# Nanobody swaps against a PAAR motif

The target is a PAAR motif protein, or possibly one domain of it.

Target sequence: MTVRAPFNPNRGGNQVVTPGAASASVTINPISKSVRLVNSGANICHVRIGTGGQTATTGDLPIRAGSEVILSKGEGEDTLAHISAAGTTLHIQPGQGGV

Starting nanobody (VHH): QVQLQESGGGLVQAGGSLRLSCAASGFTVSTYQMGWYRQAPGKEREFVAAINRDGDIGYADSVKGRFTISRDNAKNTVYLQMNSLKPEDTAVYYCAAFDVSGNSVFDYWGQGTQVTVSS

Folding the sequences together gives this model.
């Protein structure tokens, strides 16, 4: 199968966080199978998605300043942890497809 | 005033079935993402199943094929049909409603109903 569905955002559940030098986390929609992440700030951040308590490190998935990624995630993964040494702004949009 | 009331828990032998109900008042279940979480002693609360406003359904891998979530809008009630139960399913099961405003995934939780699966 060579065609994938476009990203379809869930109605609601969009979040904005401000990753900083210490890891912090936010609860995200557990049944979305995709999440769209947009780093609208000036500095790189790193993210980790999982269940329960998650701690992000700079070894986790990088999201460069000004970039967008759409990731698949497992059902039940309801936590996104984030970190950014210099600080930034990250938009989180749960949805389906686009992957 | 929003309330979620779970019922249908109990003691059942392994391989058996239970149906949990979550009756909602103060809001319409079709306008929220409704879900089930469970918590066993000494463990973190874990996701079990959810159904969103559009009817999309998700399950934890550990329950896929055995559990079914459904919604009856006329009765303002969400169900969790649990088949082929295992001792590992023993937990307090919570109904939850997801607030899509972005502040929290679930703003409303029931009191929980105990499910105990004996071998």
């Amino acid at each position: 199968m060579t065609v994938r569905a476009p990203f379809n955002p869930n109605r609601g559940g969009n979040q904005v966080v401000t990753p900083g030098a210490a890891s912090a986390s936010v609860t995200i929609n557990p049944i979305s199978k995709s999440v769209r992440l947009v780093n609208s700030g000036a500095n790189i951040c790193h993210v980790r998605i999982g269940t329960g308590g998650q701690t992000a490190t700079t070894g986790d998935l990088p999201i460069r300043a000004g970039s967008e990624v759409i990731l698949s995630k497992g059902e039940g993964e309801d936590t996104l942890a984030h970190i950014s040494a210099a600080g930034t702004t990250l938009h989180i949009q749960p949805g389906q497809g686009g992957v | 005033q929003v309330q979620l009331q779970e019922s249908g828990g109990g003691l059942v032998q392994a391989g058996g079935s239970l149906r949990l109900s979550c009756a909602a008042s103060g809001f319409t279940v079709s306008t929220y993402q409704m879900g089930w979480y469970r918590q066993a002693p000494g463990k973190e609360r874990e996701f079990v199943a959810a159904i969103n406003r559009d009817g999309d359904i998700g399950y934890a891998d550990s329950v896929k094929g055995r559990f079914t979530i459904s919604r009856d809008n006329a009765k303002n009630t969400v169900y969790l049909q649990m088949n082929s139960l295992k001792p590992e399913d023993t937990a307090v099961y919570y109904c939850a409603a997801f607030d899509v405003s972005g502040n929290s995934v679930f703003d409303y939780w029931g009191q929980g109903t105990q499910v105990t699966v004996s071998s």

The site centers on three target loop segments, R11 to N14, I28 to I31 and E75 to G76, with their adjoining strands. Every structure here is computed, and binding effects are judged from those models rather than measured. Numbering is sequential along each chain.

All swaps are in the binder. Each design is made from and compared with the parent, the best design so far, and replaces it only if predicted to bind better.

## 1. Q33N+V105G

Problem: Binder Q33 in CDR1 hydrogen-bonds to target N29 and rests against target I31, while binder V105 in CDR3 meets target T27. What does shortening both do?

Solution: Predicted affinity is about unchanged, so the start remains the parent. Binder N33 only grazes target N29, and binder G105 has no lasting contact. A new hydrogen bond from binder N52 to target N29 may compensate.

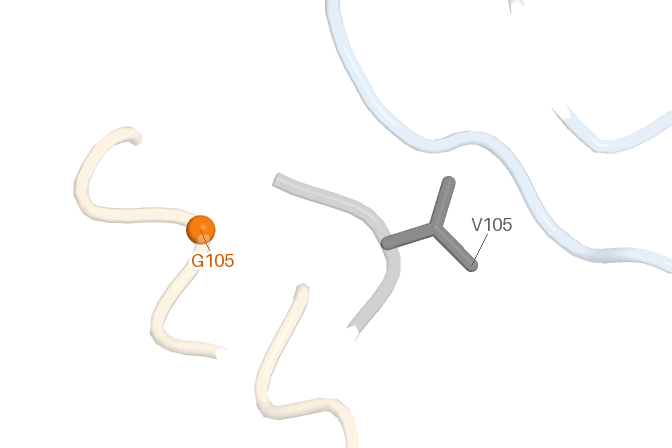
V105G, with the old side chain gray and the new residue orange; target residues, blue in other close-ups, are too distant to draw. Here and below, any dashes link polar atoms that lie close in one sampled model; the discussion ignores those that don't recur across predictions.

## 2. D54N+V105G

Problem: Binder D54 in CDR2 forms a salt bridge with target R11. What if it loses its charge while binder V105, against target T27, becomes glycine?

Solution: Predicted affinity decreases, and the complex cannot be modelled reliably. Since V105G is tolerated in design 1, the missing charge is the likelier cause.

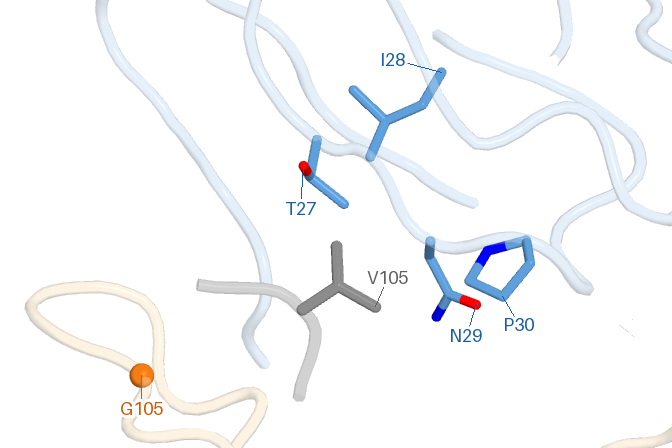
V105G overlaid on the parent's pose, near target T27, I28, N29 and P30.

## 3. N52L

Problem: Binder N52 in CDR2 lies against target I31. How does hydrophobic leucine fare there?

Solution: The swap is predicted to weaken binding. No dependable pose emerges, so contacts cannot say why, though asparagine's polar amide may matter to the loop.

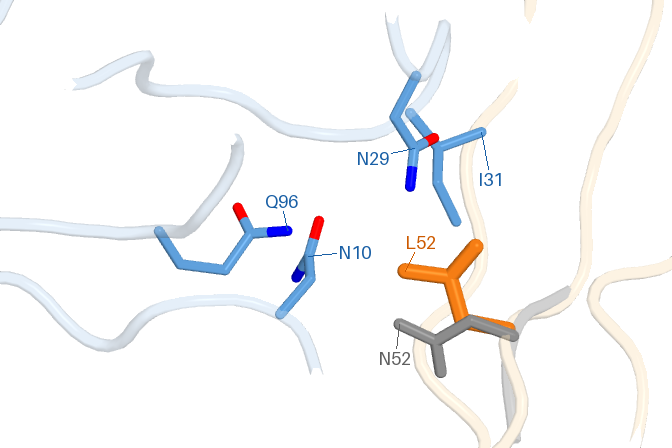
N52L overlaid on the parent's pose, near target N10, N29, I31 and Q96.

## 4. R53K

Problem: Binder R53 in CDR2 leans on target R11 and hydrogen-bonds to its backbone, despite their like charges. What happens with lysine?

Solution: Lysine is expected to reduce affinity. The binder's placement is uncertain, but lysine plausibly keeps the repulsion while losing arginine's hydrogen-bond geometry.

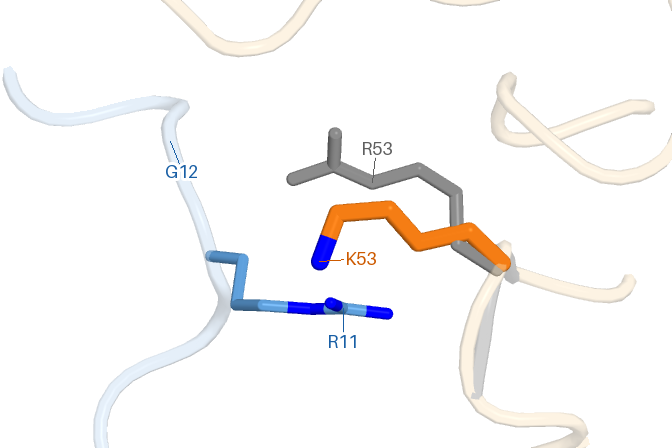
R53K overlaid on the parent's pose, beside target R11 and G12.

## 5. Q33H+G58N+F98L

Problem: Binder Q33 contacts target N29 and I31, binder G58 in CDR2 brushes target I31 and E75, and binder F98 in CDR3 grazes target N29. What follows from changing all three?

Solution: Predicted affinity falls. Without a trustworthy pose, the loss cannot be traced to any one swap.

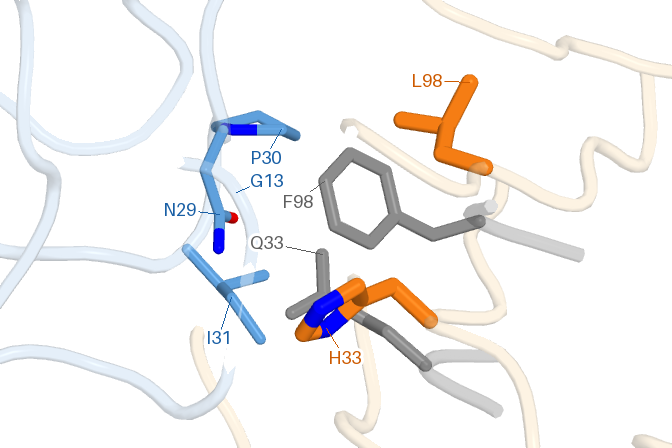
Q33H and F98L with target G13, N29, P30 and I31.

## 6. V100W

Problem: Binder V100 in CDR3 touches target G12 and shares a backbone hydrogen bond with target G13. What does a much larger side chain do?

Solution: It is predicted to strengthen binding, and this design becomes the parent. Binder W100 keeps the backbone bond and spreads over target G13, T27, I28, N29 and P30. The target's glycines probably leave room that a ring fills better than valine.

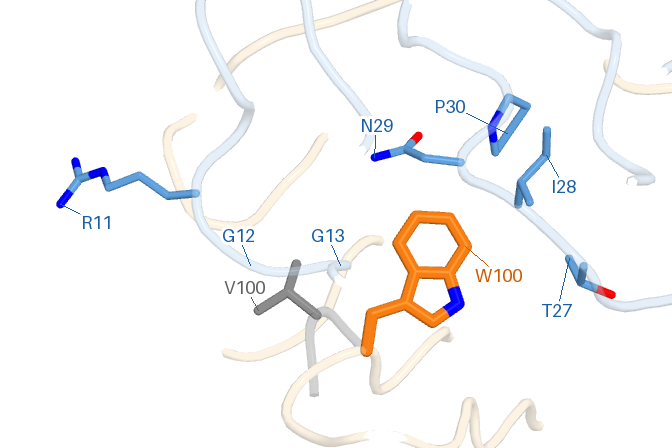
V100W with target R11 to G13 and T27 to P30.

## 7. D107R

Problem: Binder D107 in CDR3 has no consistent target contact. Does reversing its charge matter?

Solution: Predicted affinity increases, and D107R is carried forward. Binder R107 only skims target T27. Elsewhere, binder Y59 gains a backbone hydrogen bond to target E75, and binder W100 leaves target P30. Better electrostatics near target D78 is a possible reason, though no salt bridge appears here.

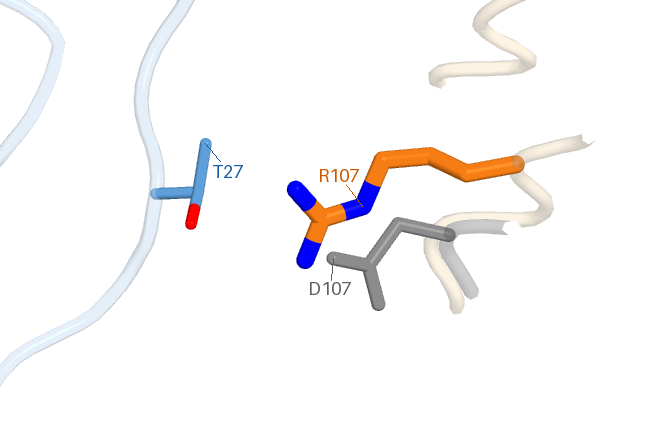
D107R beside target T27.

## 8. I51P+D54S+N103R

Problem: Binder I51 in CDR2 makes no regular target contact, binder D54 pairs with target R11, and binder N103 in CDR3 lightly meets target N14, Q15 and V16. How does this combination fare?

Solution: Predicted affinity decreases sharply, with no reliable pose. Proline may distort CDR2, serine cannot form the salt bridge, and arginine may crowd the target strand, but these effects are not separated.

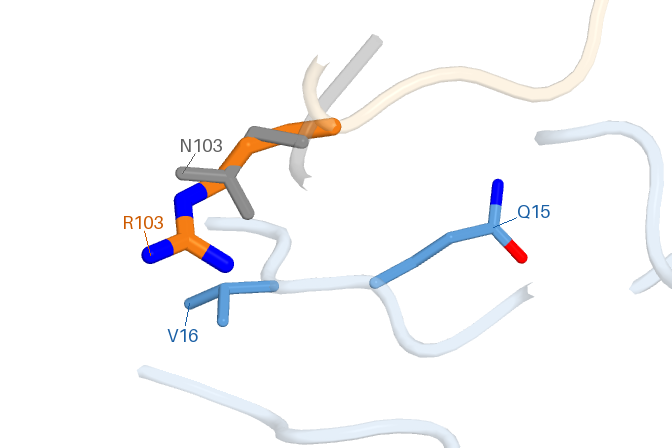
N103R beside target Q15 and V16.

## 9. N52I

Problem: Binder N52 rests on target I31. What does a beta-branched hydrophobe do in its place?

Solution: Isoleucine is expected to reduce affinity. It still meets target I31, while binder R107 gains a salt bridge to target D78 and binder Y59 loses its bond to target E75. Together with N52L, this suggests the position prefers a small polar residue despite its hydrophobic neighbor.

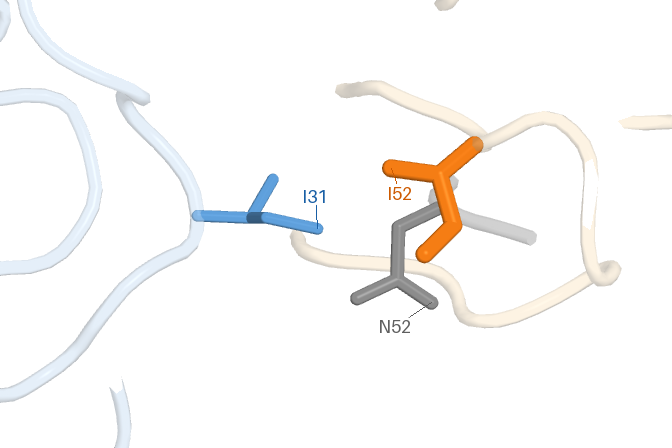
N52I beside target I31.

## 10. Q33N

Problem: Binder Q33 reaches target N29 and I31. What happens when its shortening by one carbon is the only swap?

Solution: This is predicted to weaken binding. Binder N33 holds neither contact, probably for lack of reach. Binder W100 regains target P30, but binder Y59 loses its bond to target E75. The neutral result in design 1 suggests that the cost depends on the surrounding sequence.

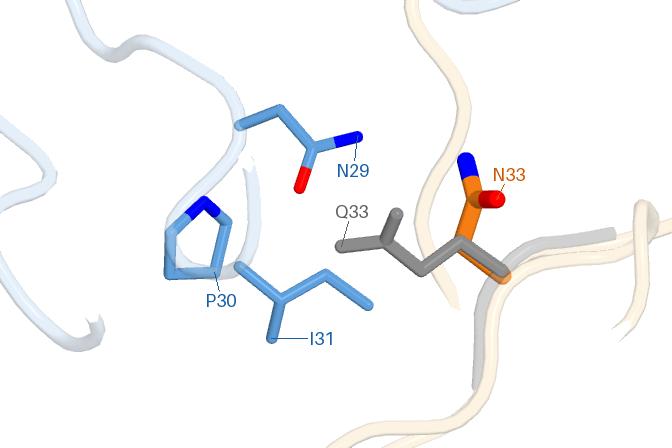
Q33N with target N29, P30 and I31.

## 11. A50W+G102T

Problem: Binder A50 in CDR2 just reaches target I31, and binder G102 in CDR3 has no stable contact. What does added bulk do?

Solution: Predicted affinity drops. Binder W50 presses on target I31 and E75, hydrogen-bonding to the latter, while binder T102 stays unengaged. The pose shifts, bringing binder Y37 and R45 onto target T51 but parting binder F47 from target P30 and binder N52 from target I31. The new contacts seem to displace more useful ones.

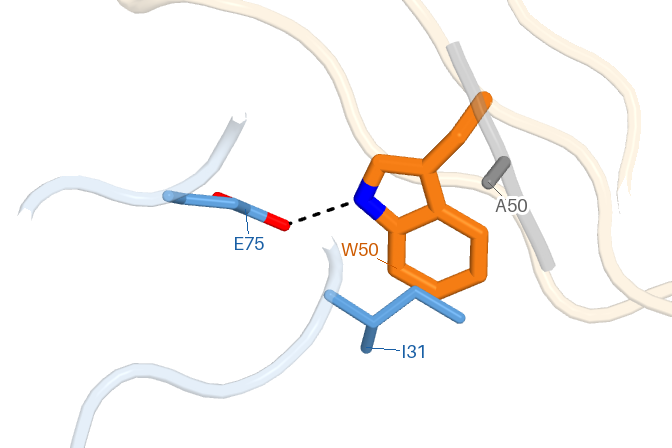
A50W with target I31 and E75.

## 12. N103T

Problem: Binder N103 skims target N14, Q15 and V16. What changes with threonine?

Solution: Predicted affinity holds roughly level, and the parent stays. Binder T103 makes no persistent contact, suggesting that this side chain contributes little in this parent.

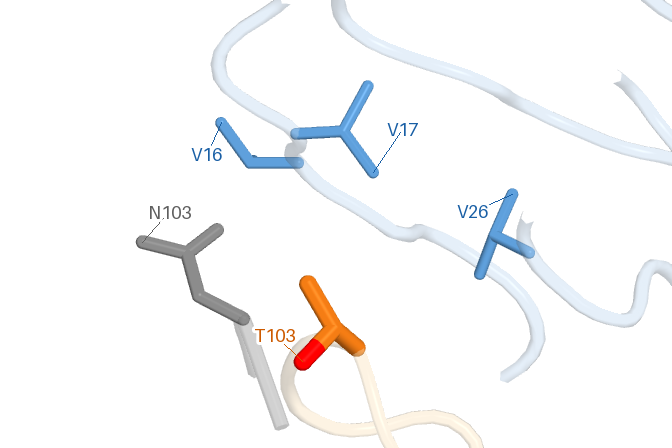
N103T near target V16, V17 and V26, with the parent overlaid on the new pose.

## 13. Y59F

Problem: Binder Y59 in CDR2 has a backbone hydrogen bond to target E75. Does removing its hydroxyl matter?

Solution: Little change in binding is predicted, and the swap is not kept. Binder F59 only brushes target E75, so neither the hydroxyl nor that bond appears essential.

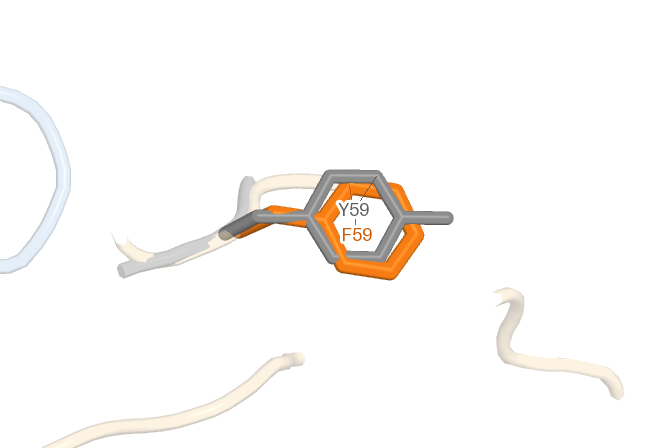
Y59F, with no target residue near enough to draw.

## 14. A50G+G58N

Problem: Binder A50 and G58 both graze target I31, and the latter also target E75. What if one shrinks and the other grows?

Solution: The pair is expected to reduce affinity. Binder G50 still grazes target I31, while binder N58 rests on it and hydrogen-bonds to target E75. In a shifted pose, binder N103 and R107 gain bonds to target V16 and D78, but binder K64 loses its salt bridge to target E75. The rearrangement may cost more than it returns.

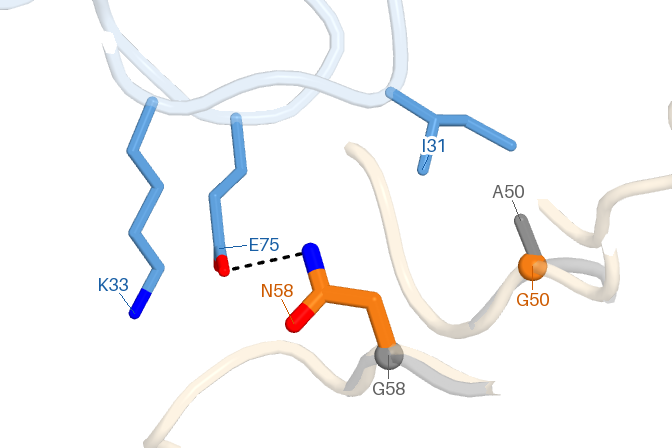
A50G and G58N near target I31, K33 and E75, with the parent overlaid on the new pose.

## 15. Q33I+N52M

Problem: Binder Q33 and N52 both touch target I31, and the former hydrogen-bonds to target N29. What if both turn hydrophobic?

Solution: Predicted affinity decreases. Binder I33 meets target P30 and binder M52 stays on target I31. Despite gains elsewhere, including binder R107 pairing with target D78, binder D54 loses its salt bridge to target R11. The result fits the other losses at position 52, although neither swap is isolated.

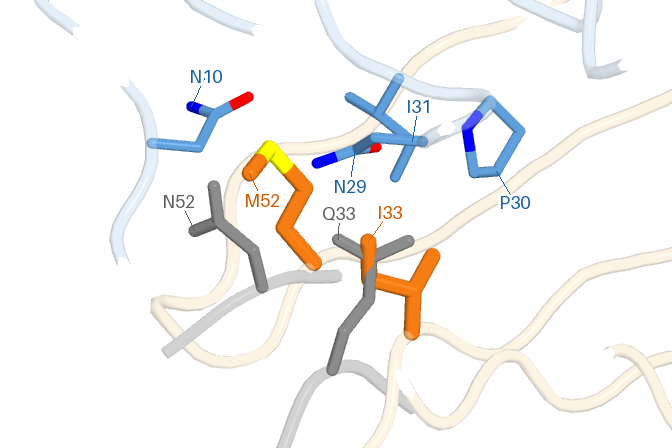
Q33I and N52M with target N10, N29, P30 and I31.

## 16. R53N

Problem: Binder R53 lies along the positive target R11 and bonds to its backbone. How does a short neutral residue compare?

Solution: The swap is predicted to weaken binding. Binder N53 scarcely reaches target R11, binder D54 loses its salt bridge there, and binder Q33 leaves target I31. These losses apparently outweigh any relief from repulsion.

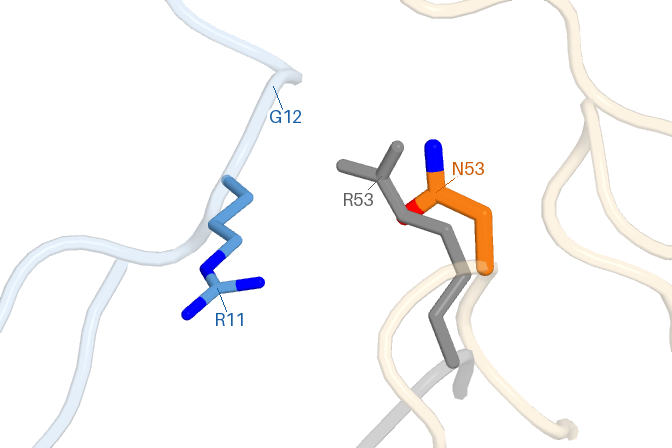
R53N beside target R11 and G12.

## 17. Q33L+R53Q+W100H

Problem: Binder Q33 contacts target N29 and I31, binder R53 holds target R11, and binder W100 covers target G13 and T27 to N29. What does replacing all three do?

Solution: The combination is expected to enhance affinity and becomes the parent. Binder L33 lies on target P30 and I31, binder Q53 brushes target R11, and binder H100 sits on target G12 and G13. Binder F98 gains target T27, and binder N103 bonds backbone to backbone with target V16. Leucine may suit the nonpolar patch, and glutamine may remove repulsion with more reach than asparagine, but no single swap can be credited.

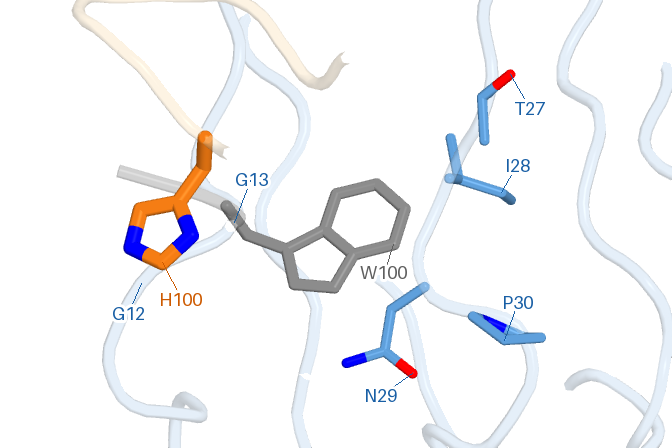
W100H with target G12, G13 and T27 to P30.

## 18. Y59K+H100F

Problem: Binder Y59 now only grazes target E75, and binder H100 rests on target G12 and G13. What do lysine and phenylalanine do there?

Solution: Predicted affinity increases, and both swaps are kept. Binder K59 remains marginal at target E75, while binder F100 adds target N29. Binder V105 engages target Q15 and T27, although binder K64 loses its salt bridge to target E75. Broader ring packing is a plausible reason, but the swaps are not tested apart.

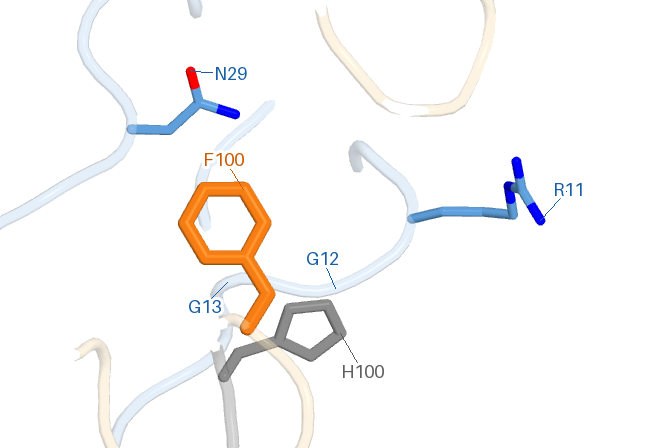
H100F with target R11, G12, G13 and N29.

## What this target wants

Design 18 is the best overall, with predicted binding far stronger than the start's. It carries Q33L+R53Q+Y59K+V100F+D107R.

Final sequence: QVQLQESGGGLVQAGGSLRLSCAASGFTVSTYLMGWYRQAPGKEREFVAAINQDGDIGKADSVKGRFTISRDNAKNTVYLQMNSLKPEDTAVYYCAAFDFSGNSVFRYWGQGTQVTVSS

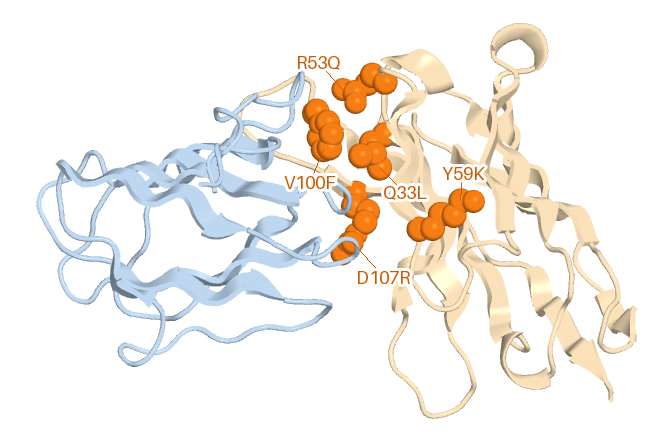
The final complex, with the target pale blue, the binder pale orange and side chains that differ from the start as orange spheres.

The predictions favor an aromatic ring at binder position 100 over target G12 and G13, and nonpolar binder L33, F47 and F98 around target P30 and I31. Charge pairs flank this core: binder D54 with target R11, and binder R107 with target D78, which also accepts a hydrogen bond from binder Y37. Neutral binder Q53 bonds to the backbone of target R11, while binder N103 and V105 make backbone bonds to target V16 and Q15. Only V100W and D107R show their predicted benefit as single swaps.

The models disfavor hydrophobic replacements for binder N52, and lysine or asparagine at binder position 53. Combinations that remove the charge of binder D54, resize binder A50 or enlarge binder G58 also lower predicted affinity, sometimes despite new hydrogen bonds.